# Editing a minibinder against a CAAX protease

The target is a CAAX protease from Micrococcaceae.

Target sequence: MPEGLPHATIPTPDQAVAWLSQHRYDKYLAMASGDHLLALEIYAWNSELSSAILRDLAHVEVAVRNALDAELAPAFPDWATQSAPGWLNLENGTQRVRLRQQRLNNDGLKLLRSAQRDIGTSATHGMVIARLSFGFWQFLITPRARESTLWTPYLHKAFPRGTARADVAKYLDSAVSLRNRLAHLEPVASASTSVTRRLEDMNFLFKLVSPEVYEWITDNSDVTEIIDRAPVTGLIPTSSTQTP

Starting binder: GREEDLQEIRENLAEIEELAALYRETSGDEQDDVLDEIAYYAKQILMLAKDAQPYGTDKIDELIRQIKDAFYAKEDASDLLIEFIKAVKEFLAQ

Backbone model:
């Protein structure tokens, strides 16, 4: 331990409640079997783990984002700076089908337009692409309508031959769900969700889209090391939810 | 704020209730498209619910996972949709 650095007093339970809320503090206290100091250790460990997972998710997001744009950009140059990208209006069908697609597309357009507005009138394609959230890229894959309009003509090429859109959609849903949980500062070690399965899905998605980059990133990931030094055993369930 | 998020949840829930009725009356590819749209709105509700308050969303989250699992397994989701709508209404009622 460094000598001569100031030491802050460890927060009391009342201070922890005021800081984290009663609900959030109680989750850590339960993980610690009622031990306040251990609850703070678990909190600090969970914060470190959450940061490491977000770092890994960011690499996956960059890989997916650029792989998908690489397949769209030749057919739709500068699509990210357009008010309505050409690929959003490729749906064929009855008026009823088209109206359902318009509602679905409008939510994705909100994300695109938000990114465009944040940058302003000098926005370039690359600037907008870099600002689009993971949820936008999920929007390009997950809806079934994307099979005929985007997957078959363009996006399947970003993945190994024979990869089904539904499989990618499943793994992408897991990755975005995990990222959203972390963005709301929920404990990673929640009993209601298998973080191990979501991490596996995230890693499989990365391996599908960028296998060589995946190998290099996982060699440098801190996630496994941090899990291995959990303050209490069993905080991260193994491959299946175990009951007491 | 919170009240605006809750109002948007109510609006999205109304869309899901209409789509759930359509789900029960359709089959094949059309039914799959309806469930796919429901799943999308359900995820929007979860995000809004977590923004409105940091607790009380675990049941909604789990039901969305079960609905997505049923969707990918091509299994009937009718009972799960009933449970989801109920869970969101309970969340709104506090």
């Amino acid at each position: 331990m460094p000598e001569g650095l100031p030491h802050a007093t460890i927060p009391t339970p009342d201070q922890a409640v005021a800081w984290l809320s009663q609900h959030r503090y109680d989750k850590y206290l339960a993980m610690a079997s009622g031990d306040h100091l251990l609850a703070l250790e678990i909190y600090a460990w969970n914060s470190e783990l959450s940061s490491a997972i977000l770092r890994d998710l960011a690499h996956v997001e960059v890989a997916v984002r650029n792989a998908l744009d690489a397949e769209l950009a030749p057919a739709f140059p500068d699509w990210a700076t357009q008010s309505a990208p050409g690929w959003l209006n490729l749906e064929n069908g009855t008026q009823r089908v088209r109206l359902r697609q318009q509602r679905l597309n409008n939510d994705g357009l909100k994300l695109l337009r938000s990114a465009q507005r944040d940058i302003g009138t000098s926005a370039t394609h690359g600037m907008v692409i870099a600002r689009l959230s993971f949820g936008f890229w999920q929007f390009l894959i997950t809806p079934r309508a994307r099979e005929s309009t985007l997957w078959t003509p363009y996006l399947h090429k970003a993945f190994p031959r024979g990869t089904a859109r539904a499989d990618v959609a499943k793994y992408l849903d897991s990755a975005v769900s995990l990222r959203n949980r972390l963005a709301h500062l929920e404990p990673v070690a929640s009993a209601s969700t298998s973080v191990t399965r979501r991490l596996e899905d995230m890693n499989f998605l990365f391996k599908l889209v960028s296998p060589e980059v995946y190998e290099w990133i996982t060699d440098n990931s801190d996630v496994t090391e941090i899990i291995d030094r959990a303050p209490v055993t069993g905080l991260i369930p193994t491959s299946s939810t175990q009951t007491p | 704020g919170r009240e605006e998020d809750l109002q948007e949840i109510r609006e999205n829930l109304a869309e899901i209730e209409e789509l759930a009725a359509l789900y029960r009356e359709t089959s094949g590819d059309e039914q799959d498209d309806v469930l796919d749209e429901i799943a999308y709105y359900a995820k929007q509700i979860l995000m809004l619910a977590k923004d409105a308050q940091p607790y009380g969303t675990d049941k909604i989250d789990e039901l969305i996972r079960q609905i997505k699992d049923a969707f990918y397994a091509k299994e009937d989701a009718s009972d799960l949709l009933i449970e989801f709508i109920k869970a969101v209404k309970e969340f709104l009622a506090q």

Every structure and binding outcome here is a computed prediction, with no measurement behind it.

## Around the three binder helices

Problem: The starting binder is our first baseline. What happens if we edit valine 34 to glutamate, in helix 2?

Solution: Predicted affinity decreases, so the edit is dropped. Val34 only grazes target Arg100. An acid might seem a natural partner for that arginine, but the model cannot place this variant reliably, so there is no evidence of a new salt bridge.

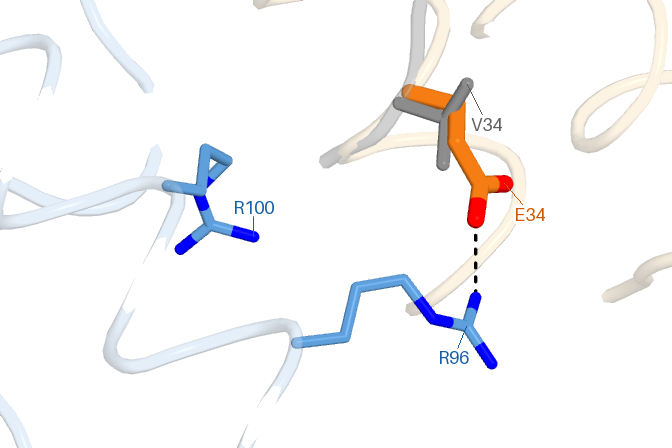
Valine 34 (gray) to glutamate (orange), with target Arg96 and Arg100 in blue. Here and below, any dashes link polar atoms that lie close in one sampled model; the text follows the consensus of the predictions, so the two can differ.

Problem: How does aspartate 58 to leucine, in helix 3, compare?

Solution: It comes out far behind in the prediction. Asp58 lies near target Glu186, another negative charge. Leucine would remove that repulsion, so the loss suggests that aspartate offers something that outweighs it.

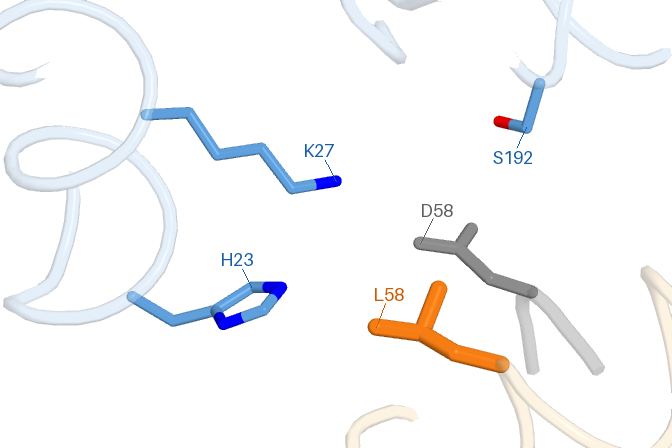
Aspartate 58 to leucine, with target His23, Lys27 and Ser192.

Problem: What about valine 34 to isoleucine?

Solution: This is expected to hurt. Isoleucine stays hydrophobic and adds just one carbon, yet the binding geometry becomes uncertain. Valine's faint contact with target Arg100 does not explain why.

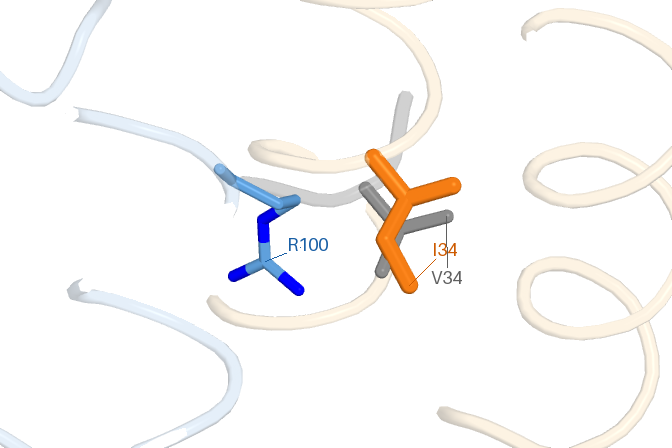
Valine 34 to isoleucine, beside target Arg100.

Problem: In helix 3, what does tyrosine 72 to leucine do?

Solution: Predicted affinity decreases sharply. Tyr72 rests against target Ala169 and Lys170 and hydrogen-bonds to Asp173. Leucine has neither the broad ring nor the hydroxyl, so it probably fills neither role.

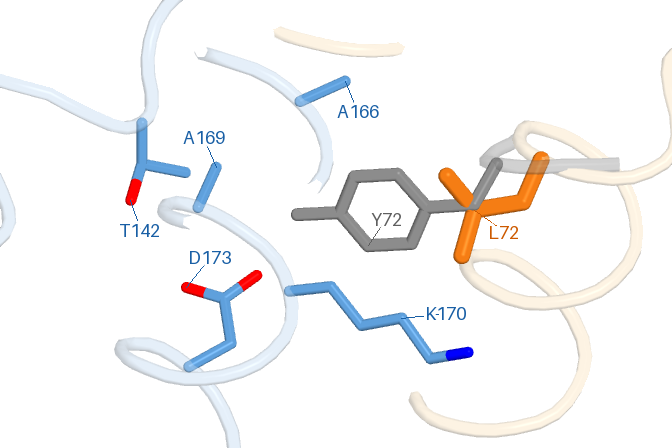
Tyrosine 72 to leucine, overlaid on the baseline pose, with target Ala169, Lys170 and Asp173.

Problem: Over in helix 1, how does leucine 22 to tryptophan fare?

Solution: The variant is less likely to bind, by the model. Leu22 just brushes target Arg96. Tryptophan can stack against arginine, but no dependable structure supports that here, and the ring may simply be too bulky.

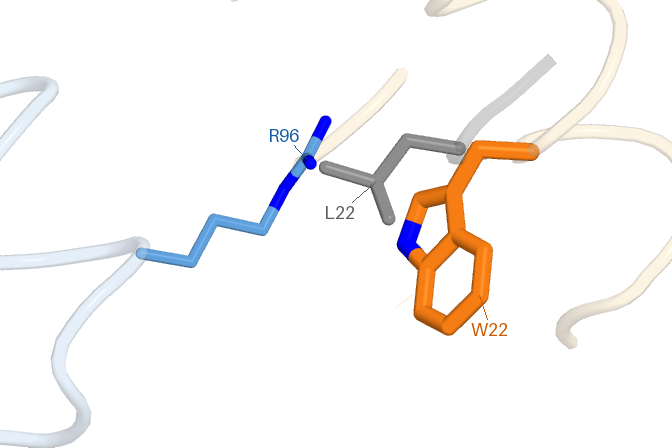
Leucine 22 to tryptophan, beside target Arg96.

## Side chains facing target Asp107, Arg144 and Asp173

Problem: What follows from editing tyrosine 40 to glutamate, in helix 2?

Solution: A much weaker binder is expected. Tyr40 lies against target Leu104 and Asp107. Glutamate likely gives up that packing while bringing a negative charge close to the target's aspartate.

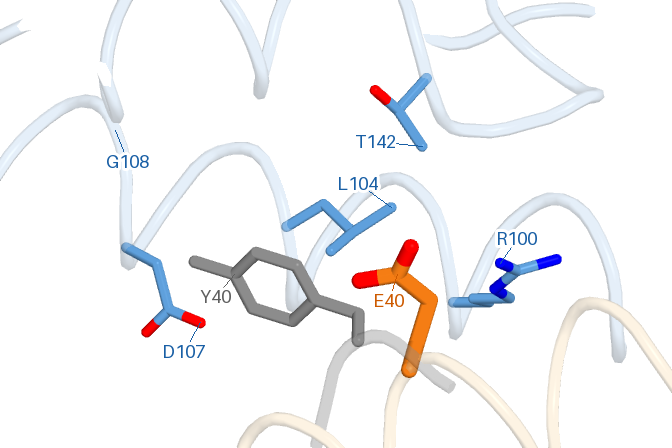
Tyrosine 40 to glutamate, with target Arg100, Leu104 and Asp107.

Problem: On the same helix, what is the effect of aspartate 32 to phenylalanine?

Solution: Predicted affinity decreases. Asp32 both presses against target Arg144 and forms a salt bridge with it. A ring could offer packing, but it cannot supply the opposite charge.

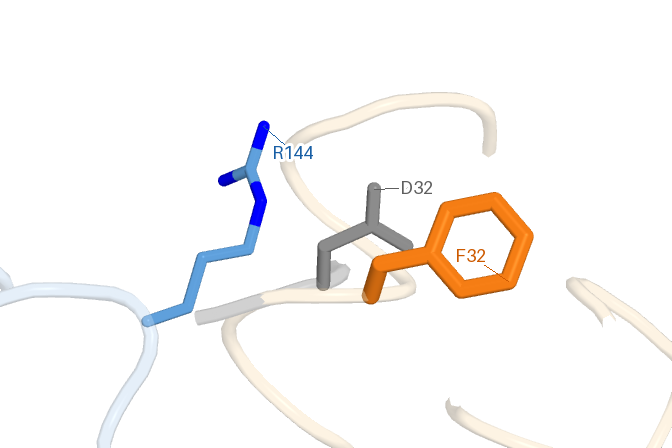
Aspartate 32 to phenylalanine, beside target Arg144.

Problem: Does lysine 68 to histidine, in helix 3, help or hurt?

Solution: It is expected to hurt. Lys68 makes a salt bridge with target Asp173. Histidine is shorter and mostly uncharged at neutral pH, which probably makes it a poorer partner.

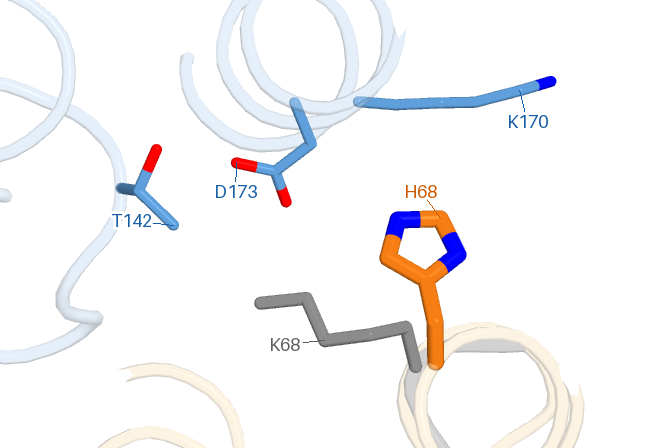
Lysine 68 to histidine, with target Thr142, Lys170 and Asp173.

Problem: Where does aspartate 33 to serine, in helix 2, land?

Solution: It lands far behind the baseline in the prediction. Asp33 also forms a salt bridge with target Arg144. Serine is polar but neutral, suggesting that polarity alone is not enough here.

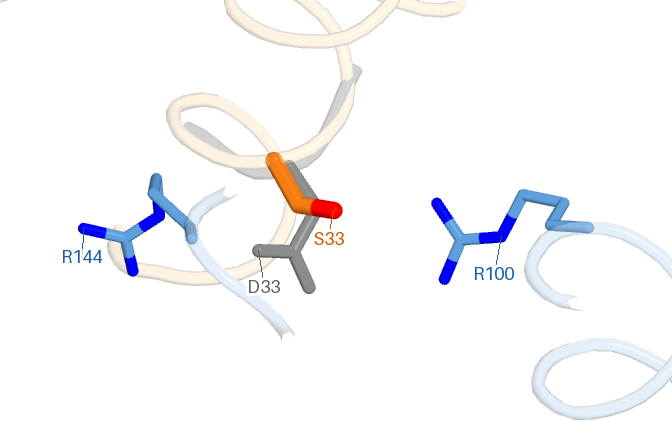
Aspartate 33 to serine, overlaid on the baseline pose, with target Arg100 and Arg144.

Problem: What if we edit tyrosine 72 to histidine?

Solution: By the model, binding becomes much less likely. Histidine keeps an aromatic ring, but it may be too short to cover target Ala169 and Lys170 and still reach Asp173, as tyrosine does.

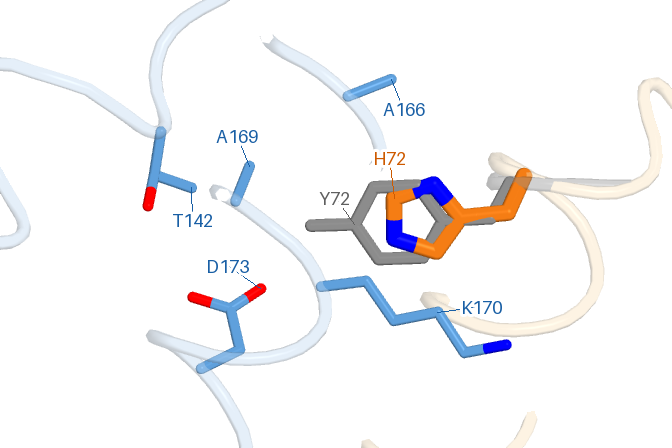
Tyrosine 72 to histidine, overlaid on the baseline pose, with target Ala169, Lys170 and Asp173.

## Side chains facing target His23, Arg144 and Glu186

Problem: In the loop between helices 2 and 3, how does tyrosine 55 to glutamine do?

Solution: This step is expected to give a weaker binder. Tyr55 leans on target His23, and flexible glutamine probably offers that ring less surface to rest against.

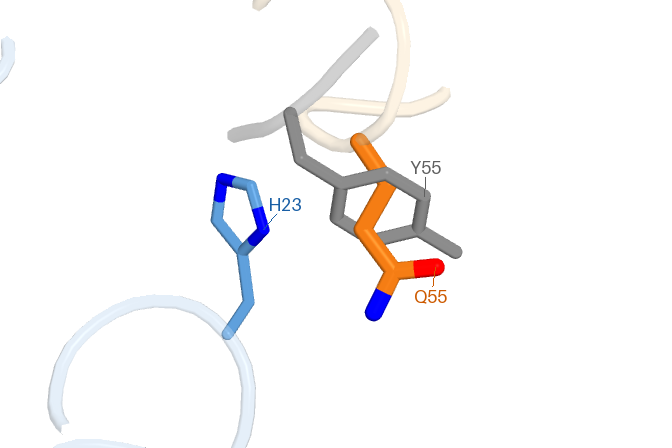
Tyrosine 55 to glutamine, beside target His23.

Problem: What does aspartate 32 to tyrosine change?

Solution: Predicted affinity decreases, as it does with phenylalanine. Both rings remove the charge that pairs with target Arg144, and tyrosine's hydroxyl apparently does not make up for it.

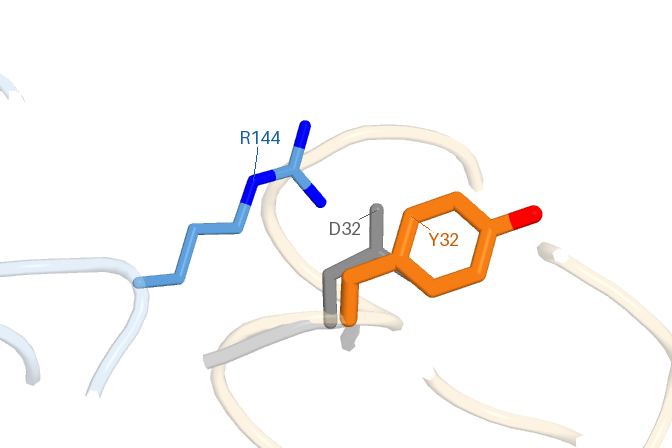
Aspartate 32 to tyrosine, beside target Arg144.

Problem: How about aspartate 58 to methionine?

Solution: The edit is expected to hurt badly, although it removes the like charge near target Glu186. With no trustworthy structure of the variant, the cause is unclear. Taken with leucine, it suggests that this position needs a polar or charged group.

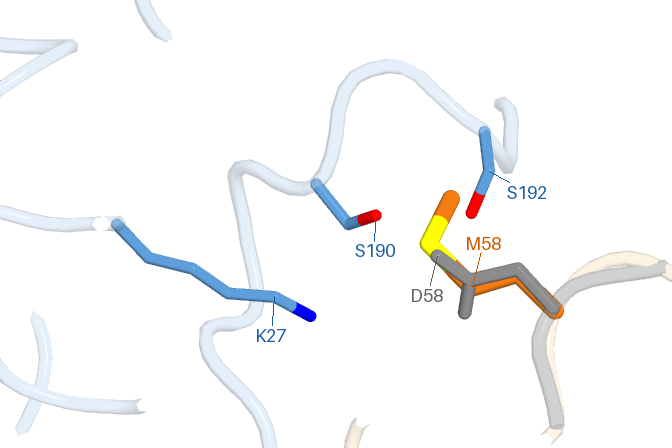
Aspartate 58 to methionine, overlaid on the baseline pose, with target Lys27, Ser190 and Ser192.

Problem: What comes of editing aspartate 33 to valine?

Solution: Predicted affinity decreases steeply, and the starting binder remains the baseline. Like serine, valine cannot form the salt bridge to target Arg144, which points to lost charge as the shared cause.

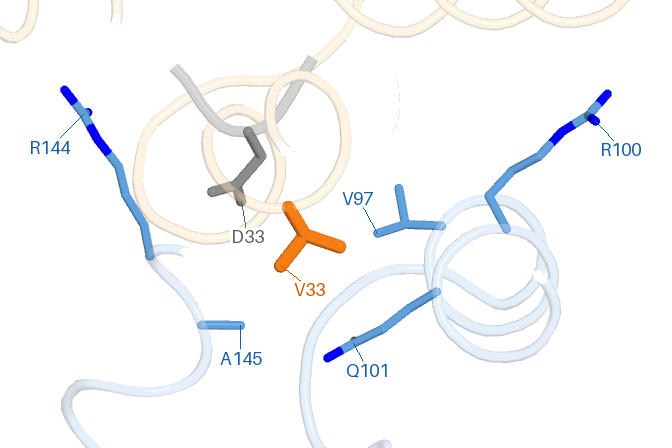
Aspartate 33 to valine, with target Val97, Arg100 and Arg144.

## The target surface from His184 to Arg198

Problem: In helix 3, what does arginine 65 to phenylalanine do?

Solution: Predicted affinity increases greatly, and this variant becomes the baseline. Arg65 holds a positive charge close to target Arg197, whereas Phe65 nestles against target Ser194, Arg197 and Arg198. The edit plausibly both relieves repulsion and gives the arginines a flat surface to lie on.

Nearby binder residues gain contacts too. Asp58 forms a salt bridge with target Arg181, Asp61 forms one with target Arg198, and Glu62 hydrogen-bonds to target Ser194.

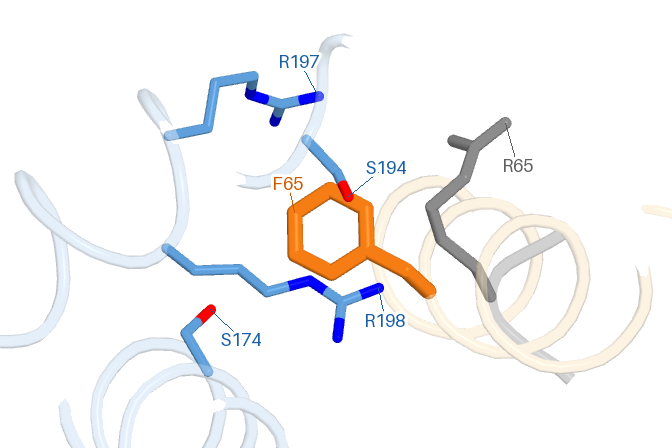
Arginine 65 to phenylalanine, with target Ser174, Ser194, Arg197 and Arg198.

Problem: With Phe65 in place, how does aspartate 51 to glycine, in helix 2, compare?

Solution: It comes out behind in the prediction and is not kept. Asp51 only skims target His184, and Gly51 makes no consistent contact with the target. So small a difference explains little, though glycine's flexibility may destabilize the helix.

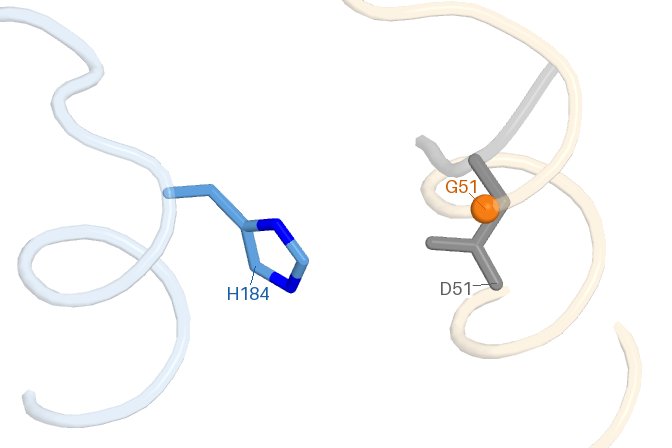
Aspartate 51 to glycine, beside target His184.

Problem: One position earlier, what is the effect of lysine 50 to tyrosine?

Solution: The variant is expected to be a stronger binder, and the edit joins Phe65 in the baseline. Lys50 touches target His184 and forms a salt bridge with Glu186. Tyr50 gives up the bridge and lies against both residues, so broader packing may be worth more than the charge pair here.

Elsewhere, binder Met47 regains its starting contact with target Asn180, while binder Asp58 adds a hydrogen bond to target Ser190 and settles against Thr193.

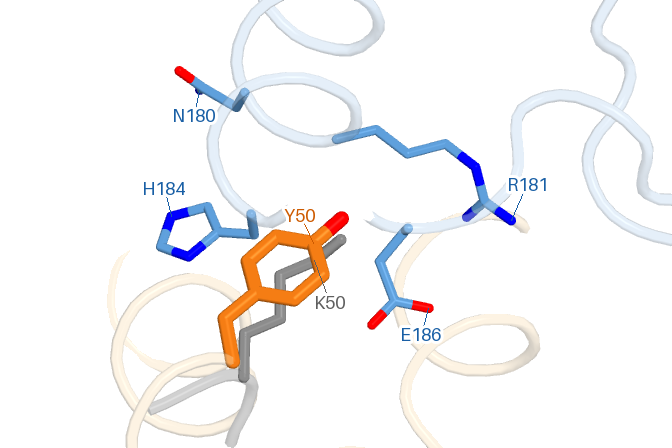
Lysine 50 to tyrosine, with target Asn180, Arg181, His184 and Glu186.

## The whole interface

The best design carries two edits, arginine 65 to phenylalanine and lysine 50 to tyrosine. It comes out far ahead of the start in the prediction, and its interface is modelled with confidence.

Final binder: GREEDLQEIRENLAEIEELAALYRETSGDEQDDVLDEIAYYAKQILMLAYDAQPYGTDKIDELIFQIKDAFYAKEDASDLLIEFIKAVKEFLAQ

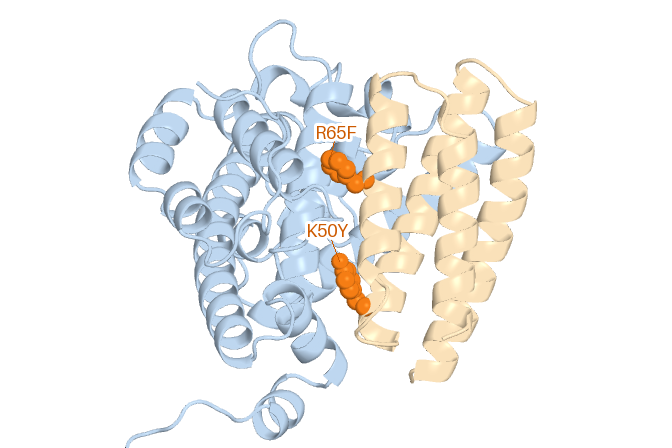
The final complex, with the target in pale blue, the binder in pale orange and the edited side chains, Tyr50 and Phe65, as orange spheres.

The predictions favor acidic side chains facing this target's arginines. On binder helix 2, Asp29, Asp32 and Asp33 pair with target Arg144, and replacing Asp33 costs more than replacing Asp32 among the edits tried. On helix 3, Asp58 remains near target Glu186 but bridges to target Lys27 and Arg181 in the final model, so one like-charged neighbour is a poor reason to remove a charge. Opposite target Asp173, the long, positive Lys68 is preferred to histidine.

They also favor aromatic rings at particular binder positions: Tyr40 against target Leu104, Tyr50 against His184 and Glu186, Tyr55 against His23, and Phe65 against Arg197 and Arg198. Binder Tyr72 supplies both packing and a hydrogen bond to target Asp173.

By the model, a binder should avoid arginine at position 65, neutral replacements for the aspartates at 32, 33 and 58, and smaller substitutes for the tyrosines at 40, 55 and 72. A faint contact does not make a position free to change, either: binder Leu22, Val34 and Asp51 each rank above the alternatives tried.